Q: The target is 3-deoxy-D-manno-octulosonate 8-phosphate phosphatase, a bacterial enzyme. The binder is a 79-residue miniprotein.
Target sequence: MTAPGTLRLLVLDVDGVLTDGGLFYGPGEVELKRFHTRDGLAIKAAPGAGLAIGILTARTSAALTRRAAELGVELVIQGSSDKSRDLRRLLTAARVQPEEAAYMGDDLPDLGPMARCGYAVAPADAAAEVRAAADLVTEAKGGCGAVREAIERLLKAGGRWEKVLAGFTGA
Starting binder sequence: GVKAYVAEDENGIERLIVIFEDADGAEIIRSVRLEKNKKYTKSELREIAEGISEDDFEELIKIMIAKGLYDPNSDDDDQ

Backbone model:
Amino acid sequence: MTAPGTLRLLVLDVDGVLTDGGLFYGPGEVELKRFHTRDGLAIKAAPGAGLAIGILTARTSAALTRRAAELGVELVIQGSSDKSRDLRRLLTAARVQPEEAAYMGDDLPDLGPMARCGYAVAPADAAAEVRAAADLVTEAKGGCGAVREAIERLLKAGGRWEKVLAGFTGA
Amino acid sequence: GVKAYVAEDENGIERLIVIFEDADGAEIIRSVRLEKNKKYTKSELREIAEGISEDDFEELIKIMIAKGLYDPNSDDDDQ
């Protein structure tokens, strides 16, 4: 386990992490995702404090493409058929060793990526096996601020949260 | 296919966004900060679009030329 204050990259799953895992089907091909605004603020602020953000998901959605672009997320891999391979691509692109990265997941497919990073995070409502493997389990549930809480706690552990606050206090 | 465009994020930072598929069918989205007057070399675009097919890379070059963001002479400086 890597000391959380030294982490340089947080890789996020989407469904059950950035969302609550719910699927919204409507007539025809309608499928929606609900993202949380507090997560978004932390995601867009974290790189300026030294914590890069990446996204890795097996699903593909136009909603994620739009959300990631507006938040300035530098690397998204969606439609992944091999999360371990694609995690290595994220690490290479970020110029980060596995020991310098964290992975946040909620369900059994995330156990592989979680074991390959220096630090593992799970939301409160993650599968029991995923929570047991995590170094940090958030109090908030997926899609309900868990990513914001994770980013806050990682940045605070290294004294980096003050850089985020400075951007909002006008200092 | 490949898409590339410039957009401003919620932090007010201009970004070059490149979207392409890799050989396994995953969709890759790269978003890099666009510095003023930046033009990209072929080598830089290969790094940004790592995993892109050669056909899509040729299309990416054409897109970057059309946007005024490509430096065709810089490839000689990479030798």
């Amino acid at each position: 386990m890597t000391a959380p204050g030294t982490l340089r990259l947080l890789v996020l799953d989407v469904d059950g992490v950035l969302t609550d895992g719910g699927l919204f089907y409507g007539p025809g091909e309608v499928e929606l995702k609900r993202f949380h605004t507090r997560d978004g603020l932390a995601i867009k602020a974290a790189p300026g404090a030294g914590l890069a953000i990446g996204i890795l998901t097996a699903r593909t959605s136009a909603a994620l493409t739009r959300r990631a672009a507006e938040l300035g997320v530098e690397l998204v891999i969606q439609g992944s058929s091999d999360k371990s391979r694609d995690l290595r691509r994220l690490l290479t692109a970020a110029r980060v060793q596995p020991e310098e990265a964290a992975y946040m997941g909620d369900d059994l497919p995330d156990l592989g990526p979680m074991a390959r990073c220096g630090y593992a995070v799970a939301p409160a409502d993650a599968a029991a096996e995923v929570r047991a493997a995590a170094d940090l389990v958030t109090e908030a549930k997926g899609g309900c601020g868990a990513v914001r809480e994770a980013i806050e706690r990682l940045l605070k552990a290294g004294g980096r949260w003050e850089k985020v606050l400075a951007g909002f206090t006008g200092a | 296919g490949v898409k590339a465009y410039v957009a401003e994020d919620e932090n007010g930072i201009e970004r070059l966004i490149v979207i392409f598929e890799d050989a396994d069918g995953a969709e890759i989205i790269r978003s890099v900060r666009l510095e003023k007057n930046k033009k990209y070399t072929k080598s830089e675009l290969r790094e940004i679009a790592e995993g892109i097919s050669e056909d899509d890379f040729e299309e990416l070059i054409k897109i970057m030329i059309a946007k005024g963001l490509y430096d065709p002479n810089s490839d000689d400086d990479d030798q």
How does the starting design sit on the target?

A: Mostly through its strands. The binder's third strand, Glu27 to Ser31, runs along the target's strand Leu75 to Gln78, with backbone hydrogen bonds to Glu74, Val76 and Gln78. Around that core lie charged pairs: binder Glu10 with target Lys44, Arg15 with Glu74, Asp22 with Arg89, Asp24 with Arg85 and Glu47 with Arg95. Binder Asn11 also hydrogen-bonds to the backbone of Lys44. All of this is modelled: the structures and the binding effects are computed, not measured, and either could be wrong.

Q: Start with the second strand. How's binding affected by glycine in place of Arg15?

A: Very negatively, by prediction, so the starting design remains the working design. Arg15 rests against the target's Gly72 and forms a salt bridge with its Glu74. Glycine has no side chain to offer Glu74 a positive charge, which probably matters here. The model finds no dependable placement for this mutant, so its new contacts can't be read.

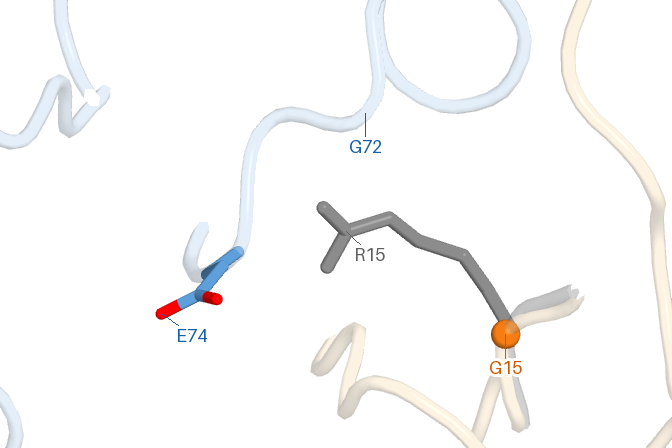
Glycine (orange) in place of the binder's Arg15 (gray), laid onto the earlier pose, with target Gly72 and Glu74 in blue. Only one of the repeated predictions is pictured each time, with dashes for its possible hydrogen bonds; a bond that most other predictions lack is treated as absent in the text.

Q: Does the mutant with leucine in place of Asp9, alanine in place of Arg15 and proline in place of Glu47 lose affinity for the target?

A: Yes, a large loss is predicted, and the working design stays as it is. Asp9, on the first strand, touches the target's Gly72; Arg15 pairs with Glu74, and Glu47, on the helix, with Arg95. None of the replacements carries a charge, so both salt bridges would go, a likely part of the problem. The pose is again unreliable, and the three changes can't be separated.

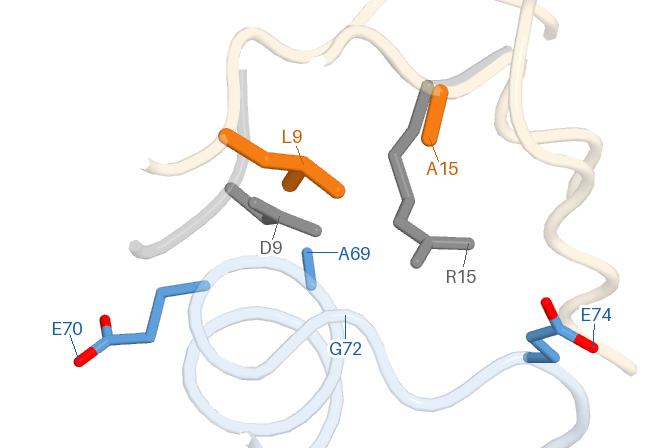
Leucine in place of Asp9 and alanine in place of Arg15, laid onto the earlier pose, near target Ala69, Glu70, Gly72 and Glu74.

Q: True or false: valine in place of Asp9, glutamate in place of Asp22 and glutamate in place of Ile28 would together boost the binder's affinity.

A: False; affinity is predicted to go down, and the working design is kept. Glu28 still lies against the target's Ile77 and gains a salt bridge with Arg89, but Glu22 all but loses the Arg89 pairing that Asp22 had. Val9 shifts from Gly72 to Ala69 and Glu70, while the unchanged Glu10 lets go of Lys44 and Glu70. One plausible reading is that a charge partner is swapped rather than added.

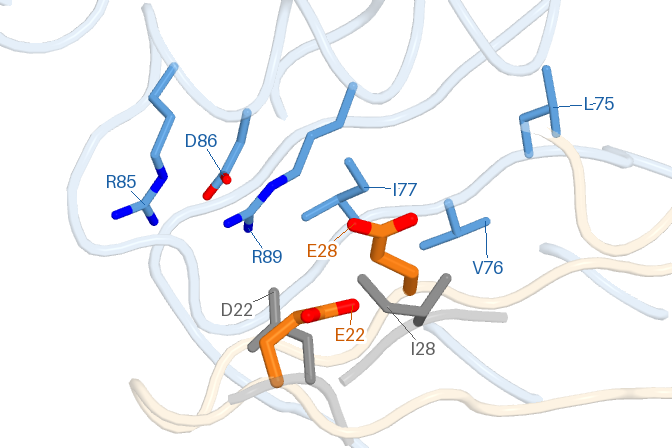
Glutamate in place of Ile28 and of Asp22, near target Leu75, Val76, Ile77, Arg85, Asp86 and Arg89.

Q: How's binding affected by tryptophan in place of Asn11, threonine in place of Glu27 and alanine in place of Ile29?

A: Badly, the prediction says, and the working design doesn't change. Asn11 holds the backbone of the target's Lys44, Glu27 hydrogen-bonds to Gln78, and Ile29 lies over Thr65 and Val76. Alanine is much smaller than isoleucine and would cover less of that surface, which may contribute. With no trustworthy pose and three changes at once, the blame can't be assigned.

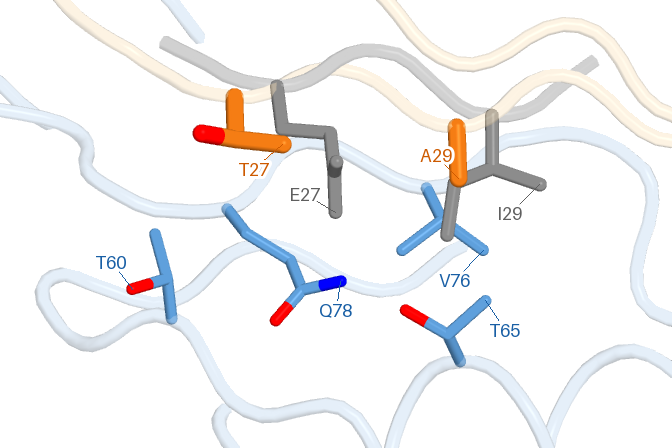
Threonine in place of Glu27 and alanine in place of Ile29, near target Thr60, Thr65, Val76 and Gln78.

Q: Does the mutant with leucine in place of Ala26, isoleucine in place of Glu27 and glutamate in place of Ile28 lose affinity? All three are neighbours on the third strand.

A: Yes, and heavily, according to the prediction; the working design stands. Ala26 only grazes the target around Ile77 to Ser80, Glu27 hydrogen-bonds to Gln78, and Ile28 sits on Ile77. Isoleucine at 27 has no polar group in its side chain to hydrogen-bond with Gln78, a probable cost. The model can't place this mutant with any confidence, so the individual shares stay unknown.

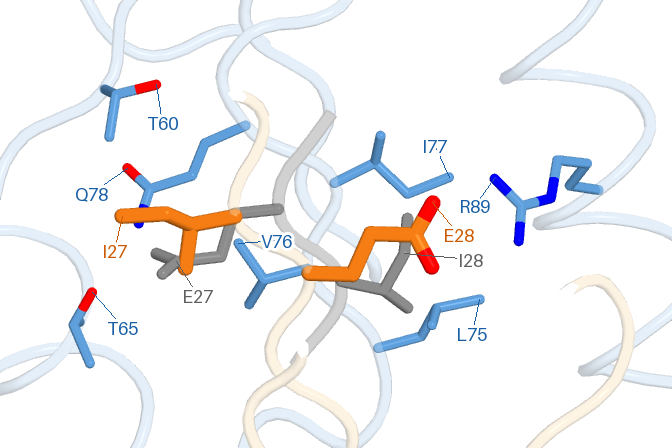
Isoleucine in place of Glu27 and glutamate in place of Ile28, laid onto the earlier pose, near target Thr60, Thr65, Leu75, Val76, Ile77, Gln78 and Arg89.

Q: True or false: leucine in place of Glu10, in a loop, plus phenylalanine in place of Tyr70, in a loop near the far end, would boost affinity.

A: True, affinity is predicted to go up, and this mutant becomes the working design. Glu10 pairs with the target's Lys44 but also sits near the like-charged Glu70. Leu10 gives up the salt bridge, keeps the backbone hydrogen bond to Glu70 and rests against that residue, as Asp9 now does too. Relief from the repulsion may help. Residue 70 of the binder has no steady contact before or after, so its part is unclear.

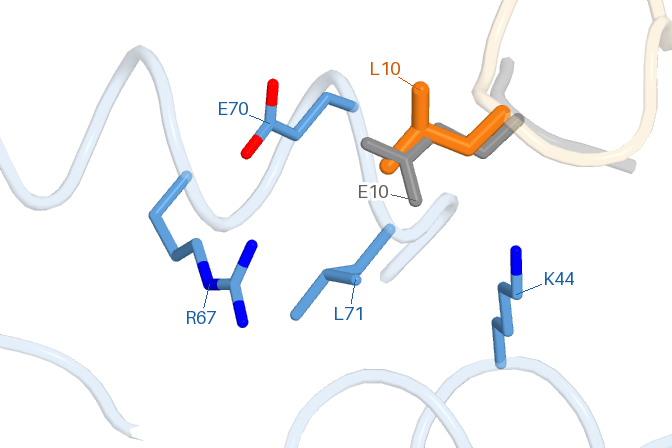
Leucine in place of Glu10, near target Lys44, Arg67, Glu70 and Leu71.

Q: How's binding affected by asparagine in place of Asp22, on the second strand?

A: Negatively, by prediction, so the working design with Leu10 and Phe70 is kept. Asp22 forms a salt bridge with the target's Arg89, despite lying near Asp86. Asparagine is almost the same size but neutral, and only brushes both residues; the missing charge is the likely reason. Binder Asp24 picks up a salt bridge with Arg89, yet Asp9 loses Gly72 and Asn11 its hydrogen bond at Lys44.

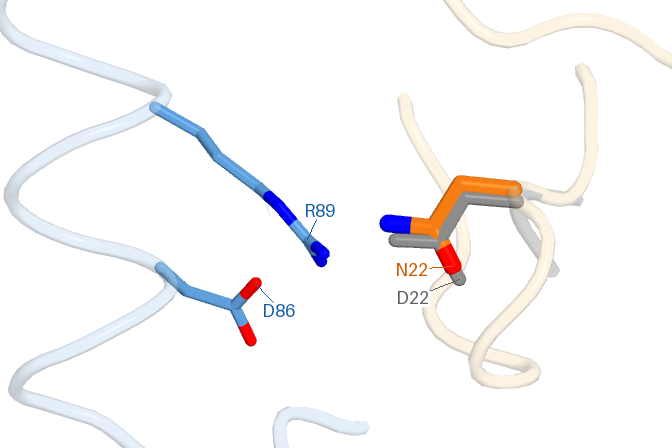
Asparagine in place of Asp22, near target Asp86 and Arg89.

Q: Does the mutant with leucine in place of Asp22, aspartate in place of Glu27 and valine in place of Ile29 lose affinity?

A: Yes, a large loss is predicted, and the working design stays put. Leu22 still touches the target's Arg89 but can't pair with its charge, which probably hurts. Asp27 keeps only the backbone hydrogen bond to Gln78, and Val29 keeps Val76 but not Thr65. Asn11 also loses Lys44. New salt bridges, Asp24 with Arg89 and Glu50 with Arg95, don't rescue the prediction, and no single change can be blamed.

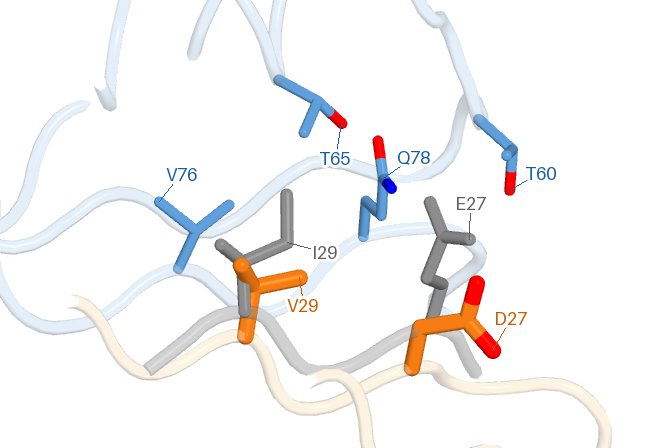
Valine in place of Ile29 and aspartate in place of Glu27, near target Thr60, Thr65, Val76 and Gln78.

Q: True or false: lysine in place of Glu21, glutamine in place of Glu27 and alanine in place of Ser31 would boost affinity.

A: False; affinity is predicted to stay level, and the working design is not replaced. Gln27 keeps every contact Glu27 has with the target's Gln78, presumably because glutamine is similar in size and still polar. Residue 21 has no steady contact either way. Ala31 keeps the backbone hydrogen bond to Glu74 but no longer rests against it.

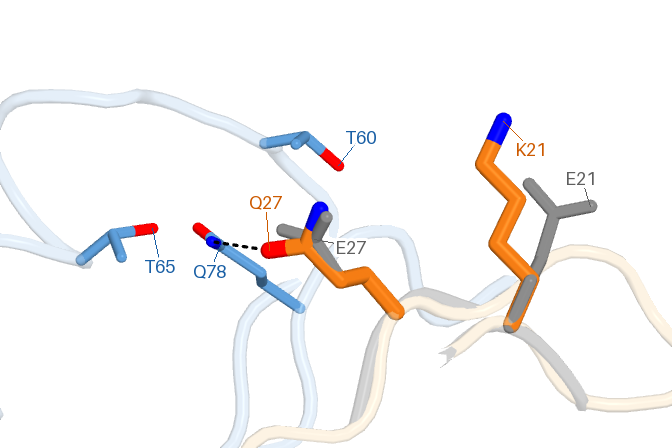
Glutamine in place of Glu27 and lysine in place of Glu21, near target Thr60, Thr65 and Gln78.

Q: How's binding affected by histidine in place of Asp9, lysine in place of Leu10 and phenylalanine in place of Ile29?

A: Very negatively, the prediction says, and the working design holds. Asp9 touches the target's Glu70 and Gly72, Leu10 rests on Glu70, and Ile29 covers Thr65 and Val76. Phenylalanine is bulkier than isoleucine and may not fit that spot. The mutant has no reliable pose, though, so this is only a guess about one of three changes.

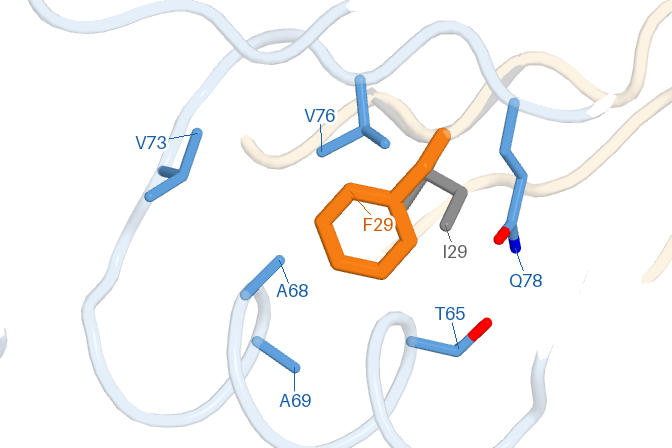
Phenylalanine in place of Ile29, laid onto the earlier pose, near target Thr65, Ala68, Ala69, Val73, Val76 and Gln78.

Q: Does the mutant with methionine in place of Ala7, on the first strand, lose affinity?

A: No, it is predicted to gain affinity, and it becomes the working design. Ala7 has no steady contact with the target, whereas Met7 reaches Ala69 and Glu70. The longer, greasy side chain probably buries surface that alanine leaves open. That comes with a trade: binder Arg15 loses its contact with Gly72, and Ile17 its contact with Ala69.

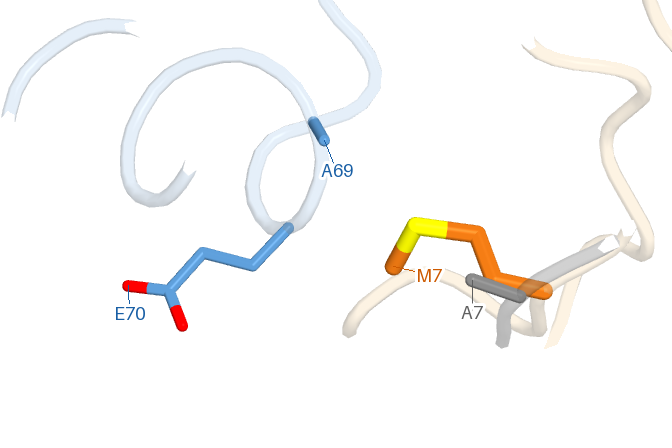
Methionine in place of Ala7, near target Ala69 and Glu70.

Q: True or false: methionine in place of Asn11, lysine in place of Glu27 and aspartate in place of Glu50 would boost affinity.

A: False; affinity is predicted to go down, and the working design with Met7 is retained. Met11 still touches the target's Lys44 but has no polar group to replace asparagine's hydrogen bond to its backbone, a likely cost. Lys27 reaches Thr60 but loses the side-chain hydrogen bond to Gln78, and residue 50 loses its backbone hydrogen bond to Arg89. The three effects remain tangled.

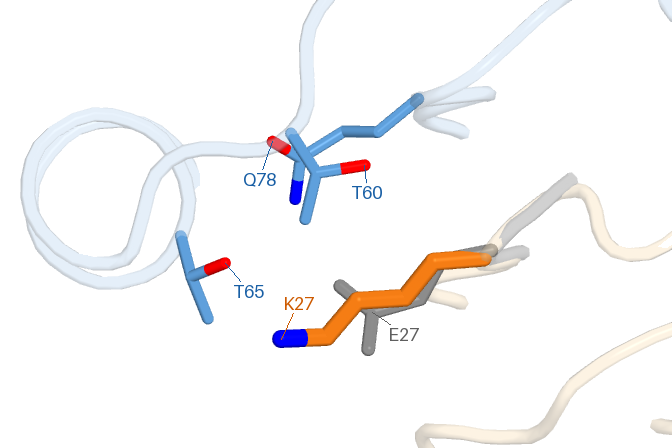
Lysine in place of Glu27, near target Thr60, Thr65 and Gln78.

Q: How's binding affected by asparagine in place of Asp24, glutamine in place of Glu27 and threonine in place of Ile29?

A: Positively, by prediction, and this mutant becomes the working design. Gln27 hydrogen-bonds to the target's Thr65 as well as Gln78, which may be part of the gain. Thr29 keeps its backbone hydrogen bond and contact with Val76 but leaves Thr65. Asn24 still touches Arg85 without the salt bridge. Which change matters most can't be told.

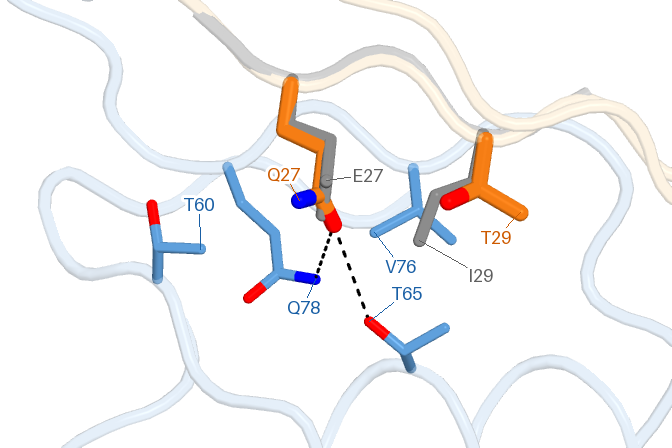
Glutamine in place of Glu27 and threonine in place of Ile29, near target Thr60, Thr65, Val76 and Gln78.

Q: Does the mutant with glutamate in place of Leu10 and glutamine in place of Glu47 lose affinity?

A: No, affinity is predicted to be preserved, but with no gain the working design stays. Glu10 forms salt bridges with the target's Lys44 and Arg67 while returning to the neighbourhood of like-charged Glu70; attraction and repulsion may roughly cancel. Gln47 loses the salt bridge with Arg95.

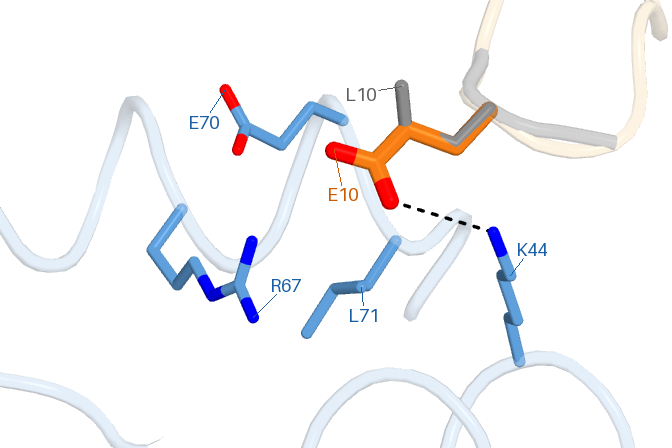
Glutamate in place of Leu10, near target Lys44, Arg67, Glu70 and Leu71.

Q: True or false: lysine in place of Glu47 and aspartate in place of Glu50 would boost affinity.

A: False; affinity is predicted to stay level, and the working design is unchanged. Lys47 has the wrong charge to pair with the target's Arg95 and makes no steady contact, so that salt bridge probably contributes little. Asp50 keeps the backbone hydrogen bond to Arg89.

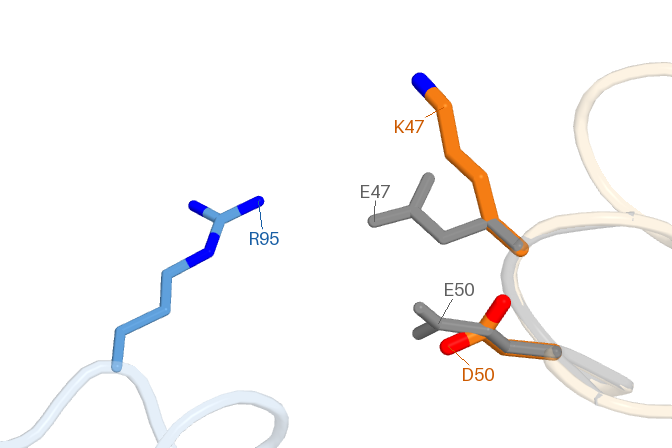
Aspartate in place of Glu50 and lysine in place of Glu47, near target Arg95.

Q: How's binding affected by arginine in place of Gly25, at the start of the third strand?

A: It isn't, really, by prediction, and the working design is kept. Arg25 merely grazes the target's Gly79, as glycine does, so its added size and charge seem to find no partner. Gln27 loses its side-chain hydrogen bond to Gln78, without a predicted penalty.

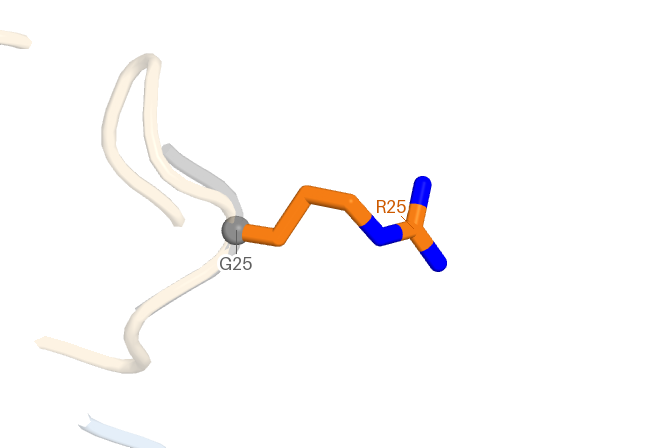
Arginine in place of Gly25, with no target residue close enough to be drawn.

Q: So which design comes out best overall?

A: The working design as it now stands, with Met7, Leu10, Asn24, Gln27, Thr29 and Phe70. It is predicted to bind far better than the starting design, with a confidently modelled interface.
Final binder sequence: GVKAYVMEDLNGIERLIVIFEDANGAQITRSVRLEKNKKYTKSELREIAEGISEDDFEELIKIMIAKGLFDPNSDDDDQ

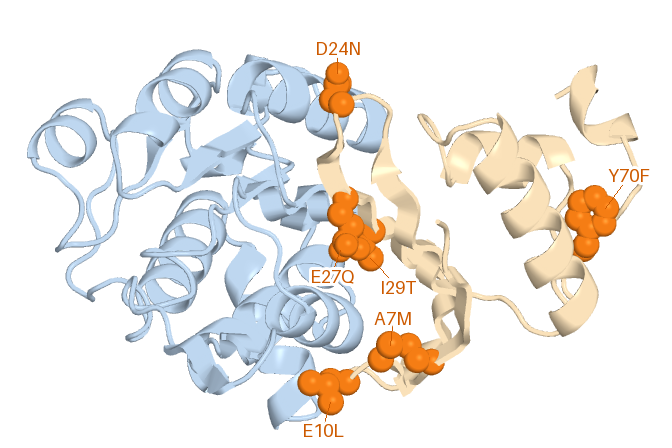
The whole final complex, target pale blue and binder pale orange, with the side chains that differ from the start as orange spheres.

Q: What does this target want from a binder?

A: The predictions favor a strand laid along the target's Leu75 to Gln78, with charges matched around it. Two positions have the clearest support, each from a change made alone: Arg15, a positive charge facing Glu74, and Asp22, a negative charge facing Arg89. Met7 is also backed by a change made alone, and favors a long, greasy side chain over Ala69 and Glu70.

Elsewhere the evidence is mixed with other changes. Position 27 seems to suit glutamine, which keeps polar contact with Gln78; threonine, isoleucine, aspartate and lysine all appear in losing groups. At 29, threonine appears in a gaining group, while alanine, valine and phenylalanine appear in losing ones. Asn11 looks worth keeping for its hold on Lys44. At 10, leucine arrives with a gain, yet glutamate later does about as well, so neither is clearly preferred.

The salt bridge from Glu47 to Arg95 looks dispensable, though proline there appears in a badly losing group. What the predictions advise against is removing the charges at 15 and 22, or assuming that every added charge or larger side chain will find a partner.